The target was the archaeal large ribosomal subunit protein uL13.

Target sequence: MSGMNIDGDNMILGRMANEVAQYLLAGQNVTIVNAEKVIITGNKENIFKRFKHRTDLSDRANPTHGPFFPKTPARIVRRTIRGMLPWRKPSGRAAYRRLRVFEGVPETLDGTDFTKIENADGARLGTHKIMRVDELSRYLRGE

Starting nanobody, numbered sequentially along the chain: QVQLVESGGGLVQPGRSLRLSCAASGYISDGNTMAWYRQAPGKQRELVASIALLFITNYADSVKGRFTISRDNGKNTVYLQMNSLKPEDTAVYYCNVPSLGYWGQGTQVTVSS

Computed backbone of the complex, before any changes:
Amino acid sequence: MSGMNIDGDNMILGRMANEVAQYLLAGQNVTIVNAEKVIITGNKENIFKRFKHRTDLSDRANPTHGPFFPKTPARIVRRTIRGMLPWRKPSGRAAYRRLRVFEGVPETLDGTDFTKIENADGARLGTHKIMRVDELSRYLRGE
Amino acid sequence: QVQLVESGGGLVQPGRSLRLSCAASGYISDGNTMAWYRQAPGKQRELVASIALLFITNYADSVKGRFTISRDNGKNTVYLQMNSLKPEDTAVYYCNVPSLGYWGQGTQVTVSS
């Protein structure tokens, strides 16, 4: 069954996730490649600080609730999209099952035409601060 | 069920600021995206801003640089700081937690001379 094939390169994560969530809810299968090249707008120092603050502070009331965050580019992209889906409803869970996300372009998809989501394209940003998902992933994995 | 209550809307002149708040009646983990949407009369609802896991934010082009979304998990509250307001920002603003299906009732923002 055909679906949408999206090149994640230079796509703004939050915008892409919102658009992809709508496509999934409409019943489309969605494949995203180049997840590591997806970009995040905003201050990376604040993002890293919030992650480190959460992991460095013990939860005195519940110390066993350490952070559980996705750390690979594909998982970061998947979890962001999941956050836009109505998870309490079967329709949201079914939508999520229609999503595939890859780092790079898998060999099985060679020759596939990938498209950009116009609304999410980082080319629209001008001088905005950006960080690639692979950079965030390296930070989360301690690299 | 968790209720979302928006506040901070009102009538303001162009160029002024408003801060919208959305208080949740119960805990919402920071793994759940929280978002602001708006709907102007005769228009479809549009995403204004969202704050996702790791506090990753996104903004509509029309509000970028003027609006700031933030989240205080200790208070179960999400905020939208709206600066340099324009007449085209006039709308009902809704708070939403998509993964949990929660919507607020909305708060009216009117920007006019």

All structures and binding outcomes here were predicted by modelling, not measured.

The first variant combined Asp30Glu in the binder's CDR1 with Leu54Phe in CDR2. Asp30 had formed a salt bridge with target Arg54, and Leu54 had rested against target Phe69, Leu136 and Leu140. Together the replacements left predicted binding about the same. Glu30 bridged to both target Arg50 and Arg54, and Phe54 added target Pro70, but the longer reach brought no evident benefit. The starting design remained the running best.

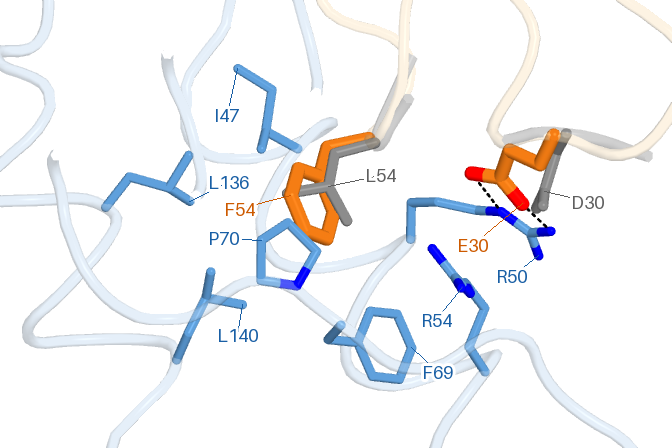
Leu54Phe and Asp30Glu, with old side chains gray, new ones orange, and target residues including Arg50, Arg54 and Phe69 blue. In every panel, a dashed line is a polar contact in that particular model; the text goes by what most predictions agree on, which may be fewer bonds.

The next variant carried Ile56Leu in CDR2 and Ser99Ala in CDR3. Ile56 had touched target Ile40, while Ser99 had made backbone-to-backbone hydrogen bonds with target Trp87 and Arg88. Relative to the running best, the pair made a better predicted binder, and both were kept. Leu56 reached target Ile47 as well as Ile40, and Ala99 retained the bond to Arg88. Binder Thr33 also gained a hydrogen bond to the backbone of target Gly83, and binder Phe55 met target Arg54. Fuller hydrophobic packing may have helped, though neither replacement was tested alone.

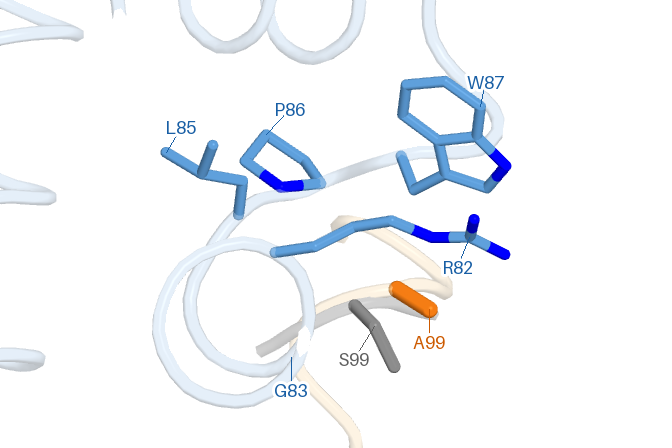
Ser99Ala beside target Leu85, Pro86 and Trp87.

Tyr27Asn in CDR1 was then paired with Phe55Leu in CDR2. Tyr27 had made no consistent contact, whereas Phe55 had lain against target Arg50 and Arg54, its backbone hydrogen-bonded to Arg50. Predicted affinity fell below that of the running best, and the pair was dropped. Asn27 found no stable partner, and Leu55 kept only the packing against Arg50. An aromatic ring probably covered these long helical side chains better than leucine could.

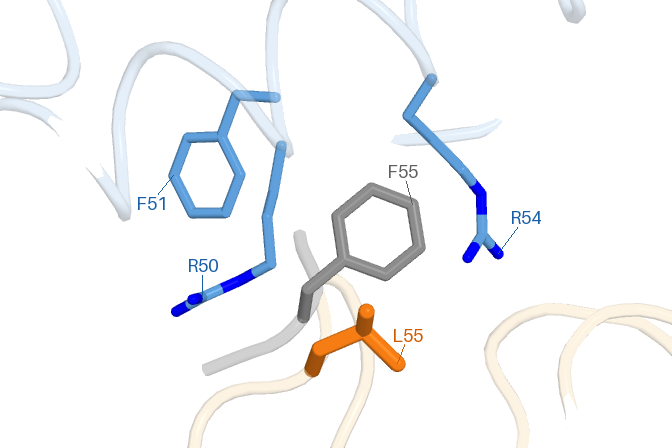
Phe55Leu with target Arg50, Phe51 and Arg54.

Another variant joined Asn58Asp in CDR2 to the reversion Ala99Ser. Asn58 had contacted target Gly14 and Arg15, hydrogen-bonding to the latter's backbone, and Ala99 had bonded to the backbone of target Arg88. The binder carrying both was predicted to underperform the running best and was set aside. Asp58 added a salt bridge to Arg15, but Ser99 only grazed the target loop around Arg88. Losing that backbone bond may have outweighed the new charge pair.

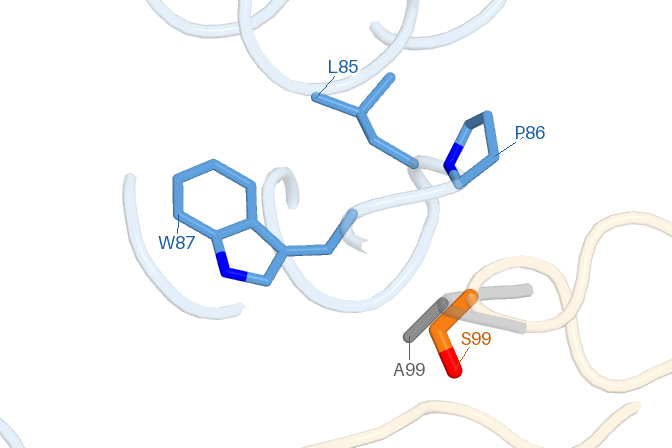
Ala99Ser near target Leu85, Pro86 and Trp87.

Ala99Ser was next combined with Leu53Pro in CDR2. Leu53 had packed against target Pro70, Arg79 and Thr80, while Ala99 had held the backbone of target Arg88. This variant's computed binding fell far short of the running best, and it was discarded. No reliable binding arrangement emerged, so contacts could not explain the loss. Proline, which restricts the backbone and lacks an amide hydrogen, might have distorted CDR2.

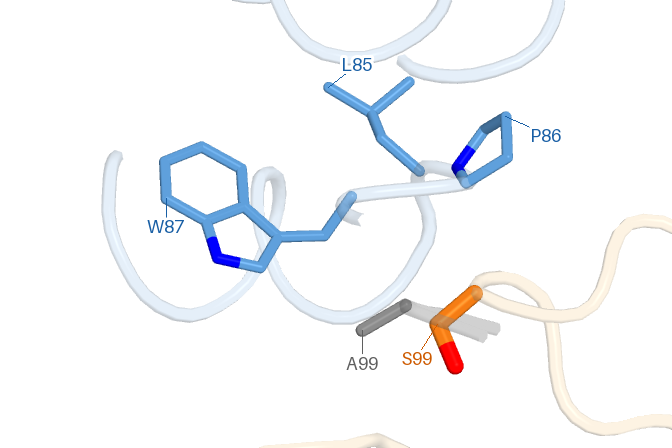
Ala99Ser and the target loop residues Leu85, Pro86 and Trp87.

Pro98Met changed a single CDR3 residue, one that had sat against target Met84. This replacement greatly weakened predicted binding and was not kept. The variant could not be placed on the target with confidence. Since methionine is also nonpolar, the result suggested that proline supplied something beyond hydrophobicity, perhaps its compact shape or its restraint of the loop.

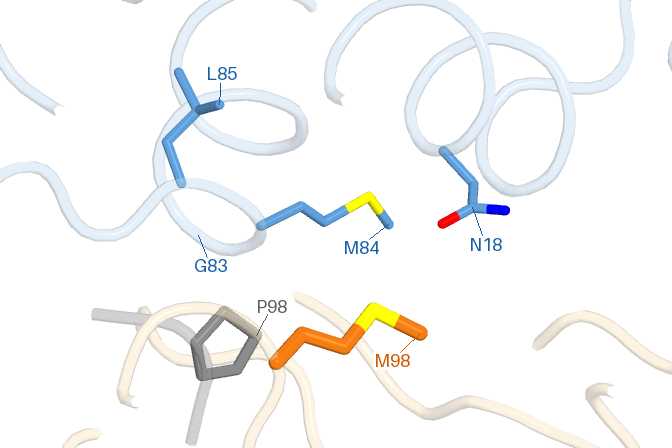
Pro98Met with target Asn18, Gly83, Met84 and Leu85.

Asn32Asp in CDR1 was tried together with Asn58Asp. Asn32 had only brushed target Arg88, and Asn58 had engaged target Gly14 and Arg15. Relative to the running best, the replacements gave a better predicted binder, and both were carried forward. Asp32 formed a salt bridge with Arg88, Asp58 formed one with Arg15, and the backbone of binder Tyr27 gained a hydrogen bond to Arg88. The carboxylates plausibly complemented two basic sites. Asp58 had now appeared in both a loss and a gain, so its own contribution remained uncertain.

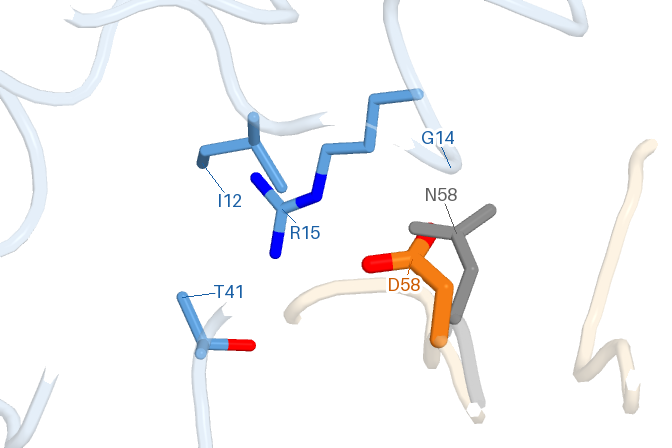
Asn58Asp among target Ile12, Gly14, Arg15 and Thr41.

Leu53Ile and Leu54Asn altered neighbouring CDR2 residues. In the running best, Leu53 had touched target Pro70, Arg79 and Thr80, and Leu54 had touched target Phe51 and Phe69. Modelled affinity diminished, and neither replacement was retained. Ile53 no longer reached Thr80, Asn54 made no lasting contact, and binder Phe55 lost its backbone bond to target Arg50. A polar amide was probably a poor partner for two aromatic rings, although the altered branching at position 53 could also have contributed.

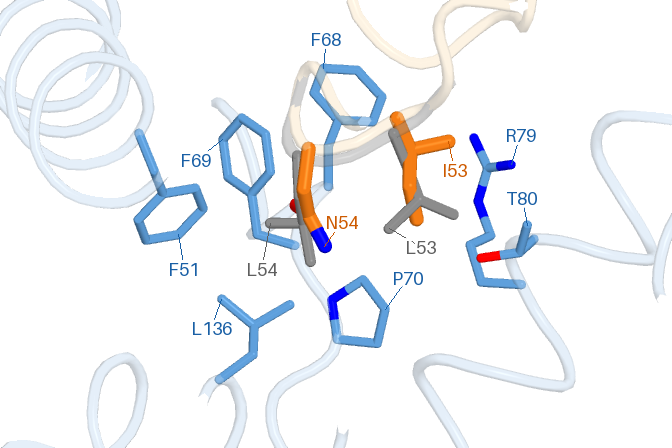
Leu53Ile and Leu54Asn with target residues including Phe51, Phe69, Arg79 and Thr80.

Asp58Leu and Tyr59Glu moved a negative charge one position along CDR2. Asp58 had touched target Gly14 and formed a salt bridge with target Arg15, which also bonded to the backbone of Tyr59. The resulting binder was expected to underperform the running best and was dropped. Leu58 lay against Gly14 and Arg15 without the salt bridge, and Glu59 scarcely reached Arg15. Binder Asp32 gained a hydrogen bond to target Trp87, but this apparently did not offset the looser hold on Arg15.

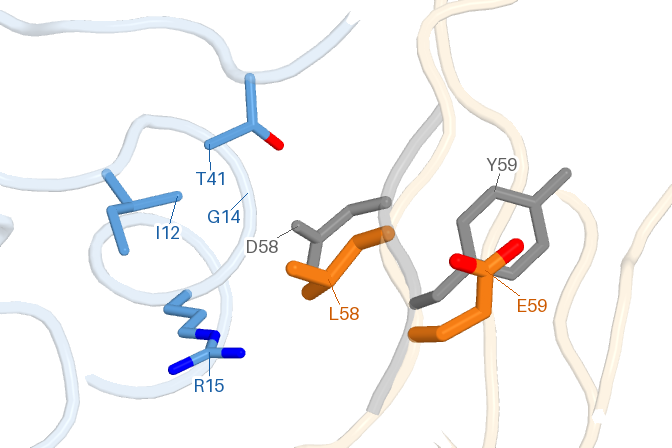
Asp58Leu and Tyr59Glu beside target Ile12, Gly14, Arg15 and Thr41.

Pro98Arg replaced the proline that lay against target Met84. The variant's predicted binding trailed the running best by a wide margin, so proline stayed. The binder adopted a different orientation, in which Arg98 had no steady partner. As with methionine, a long, flexible side chain may have been unable to reproduce the ring's fit or its shaping of CDR3.

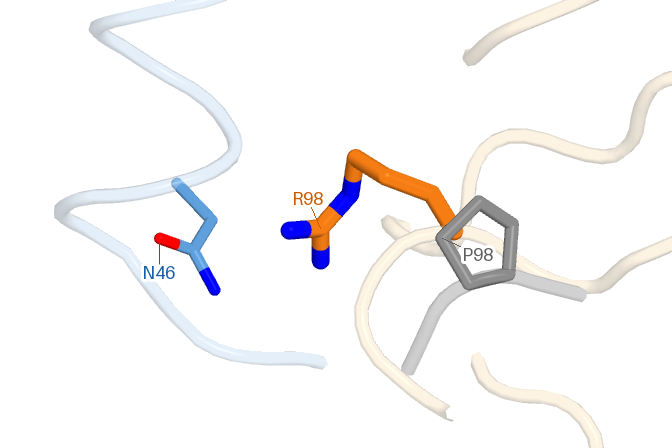
Pro98Arg near target Asn46, with the old binder laid onto the new pose.

Leu54Ile was then combined with Pro98Asn. Leu54 had contacted target Phe51 and Phe69, and Pro98 had contacted target Met84. These replacements sharply weakened computed binding and were rejected. Ile54 traded its aromatic neighbours for a backbone hydrogen bond to target Arg50, and Asn98 shifted to target Leu85. Although binder Thr33 gained a backbone bond with target Gly83, binder Leu53 lost target Thr80, and binder Ala99 and Leu100 both lost target Arg88. That pattern fitted the idea that Pro98 positioned the residues following it.

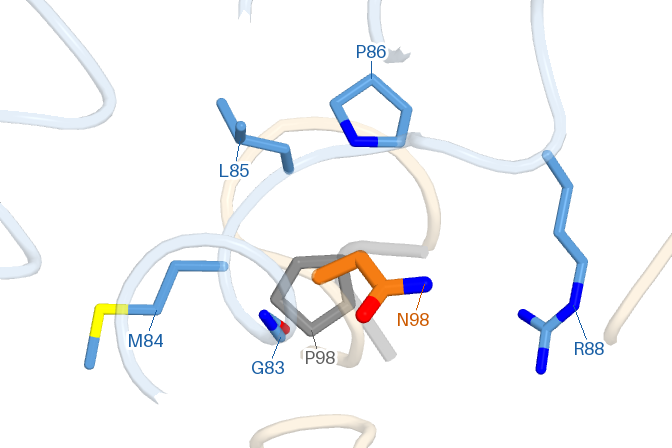
Pro98Asn with target residues including Met84, Leu85 and Arg88.

Ala52Phe enlarged a CDR2 residue that had made only glancing contact with target Thr80. Relative to the running best, it made the nanobody a better predicted binder and was adopted. Phe52 packed against target Leu13, Gly14 and Thr80, and binder Leu54 gained contact with target Arg54. Meanwhile, binder Thr33 lost target Met84, and binder Leu53 lost target Pro70 and Thr80. The gain belonged to this single replacement, most likely because the ring filled space between target helices that alanine had left empty.

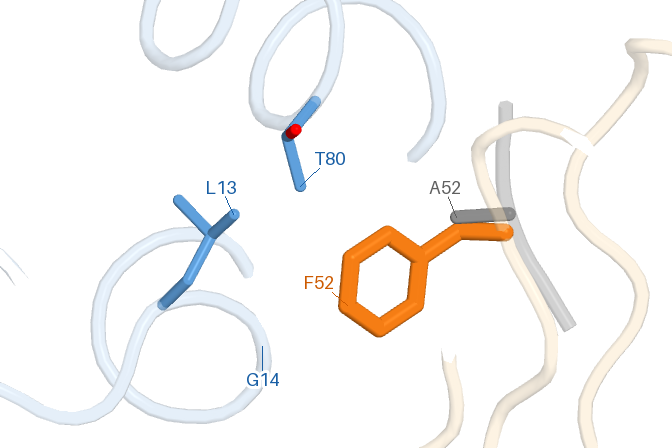
Ala52Phe with target Leu13, Gly14 and Thr80.

Leu54Trp and Ala99Asp were introduced together. Leu54 had rested on target Arg54 and Phe69, and Ala99 had made backbone bonds with target Trp87 and Arg88. The binder carrying this pair was predicted to underperform the running best and was not kept. It sat differently on the target, with Trp54 against target Gly14, Gly83 and Met84, and Asp99 touching target Asn46 and forming a salt bridge with target Arg50. The added bulk, the new charge or both may have disfavoured the earlier arrangement.

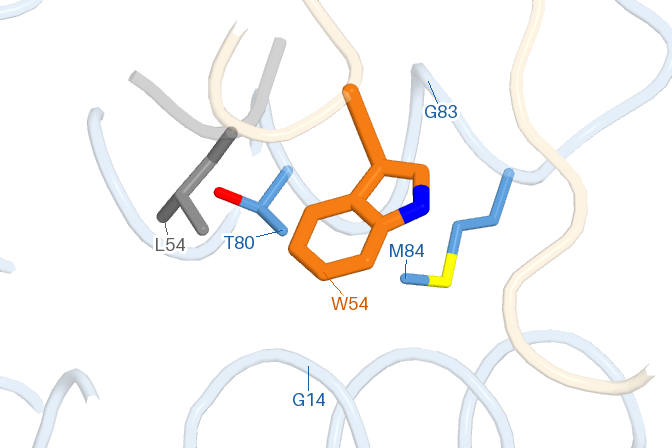
Leu54Trp near target Gly14, Thr80, Gly83 and Met84, with the old binder laid onto the new pose.

Leu56Ala was paired with Ala99Ser. Leu56 had covered target Ile40 and Ile47, and Ala99 had bonded to target Trp87 and Arg88. Predicted affinity dropped far below that of the running best, which stood unchanged. Ala56 hardly reached Ile40, and Ser99 kept only the Arg88 bond. Binder Thr33 regained target Met84, but binder Leu53 lost target Arg79, and binder Asp58 lost its bond to the backbone of target Arg15. Shortening residue 56 probably uncovered a hydrophobic patch, though serine may have shared in the loss.

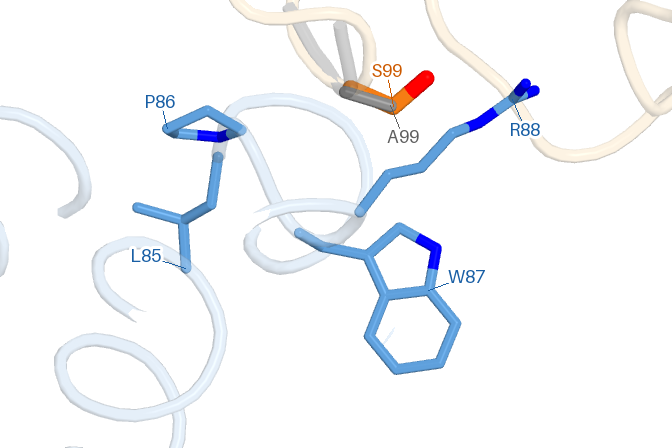
Ala99Ser alongside target Leu85, Pro86, Trp87 and Arg88.

A further variant combined Leu54Phe with Ala99Ser. Leu54 had touched target Arg54 and Phe69, and Ala99 had paired with the backbone of target Trp87 and Arg88. This variant's modelled binding was far poorer than the running best's, and it was discarded. The binder changed orientation, placing Phe54 against target Gly14, Thr80 and Met84 and leaving Ser99 without a stable contact. Phe54 had been tolerated in the first variant, so the loss may have reflected serine or the changed surroundings, which now included binder Phe52.

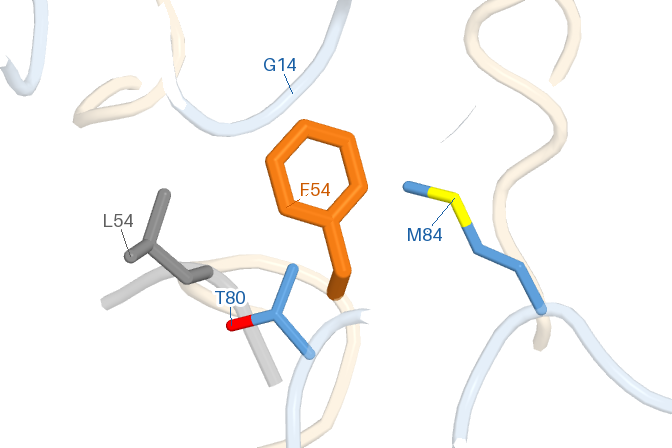
Leu54Phe near target Gly14, Thr80 and Met84, with the old binder laid onto the new pose.

The best design overall carried Asn32Asp, Ala52Phe, Ile56Leu, Asn58Asp and Ser99Ala. It was predicted to bind far better than the starting nanobody, and its interface was modelled with confidence.

Final sequence: QVQLVESGGGLVQPGRSLRLSCAASGYISDGDTMAWYRQAPGKQRELVASIFLLFLTDYADSVKGRFTISRDNGKNTVYLQMNSLKPEDTAVYYCNVPALGYWGQGTQVTVSS

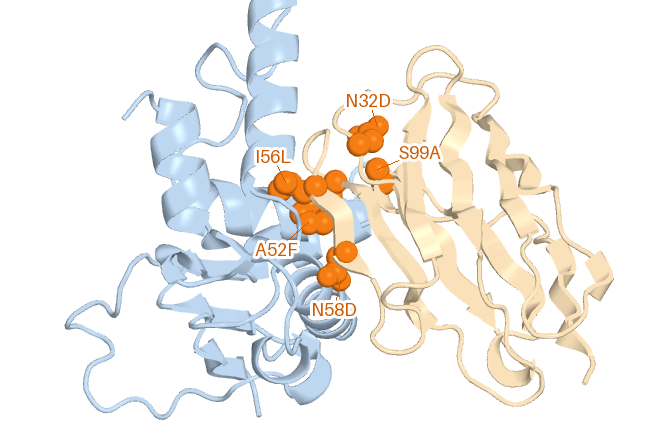
The final complex, with the target pale blue, the binder pale orange and side chains that differ from the start as orange spheres.

Against this target, the predictions favoured a hydrophobic CDR2 flanked by acidic residues. Binder Phe52 supplied a ring against target Leu13, Gly14 and Thr80, and binder Phe55 another against target Arg50, Phe51 and Arg54. Leucines at binder positions 53, 54 and 56 met target Arg79, Phe69 and the Ile40–Ile47 patch, respectively. Around them, binder Asp30 paired with target Arg54, Asp32 with target Arg88, Asp58 with target Arg15, and framework Asp61 with target Arg15 and Arg124. In CDR3, the preferred residues were Pro98 against target Met84 and Ala99 along the backbone of target Trp87 and Arg88.

The predictions argued most clearly against replacing binder Pro98. With less certainty, because the replacements came in pairs, they also disfavoured proline at 53, polar or bulkier residues at 54, smaller side chains at 55 and 56, leucine in place of the acid at 58, and serine or aspartate at 99.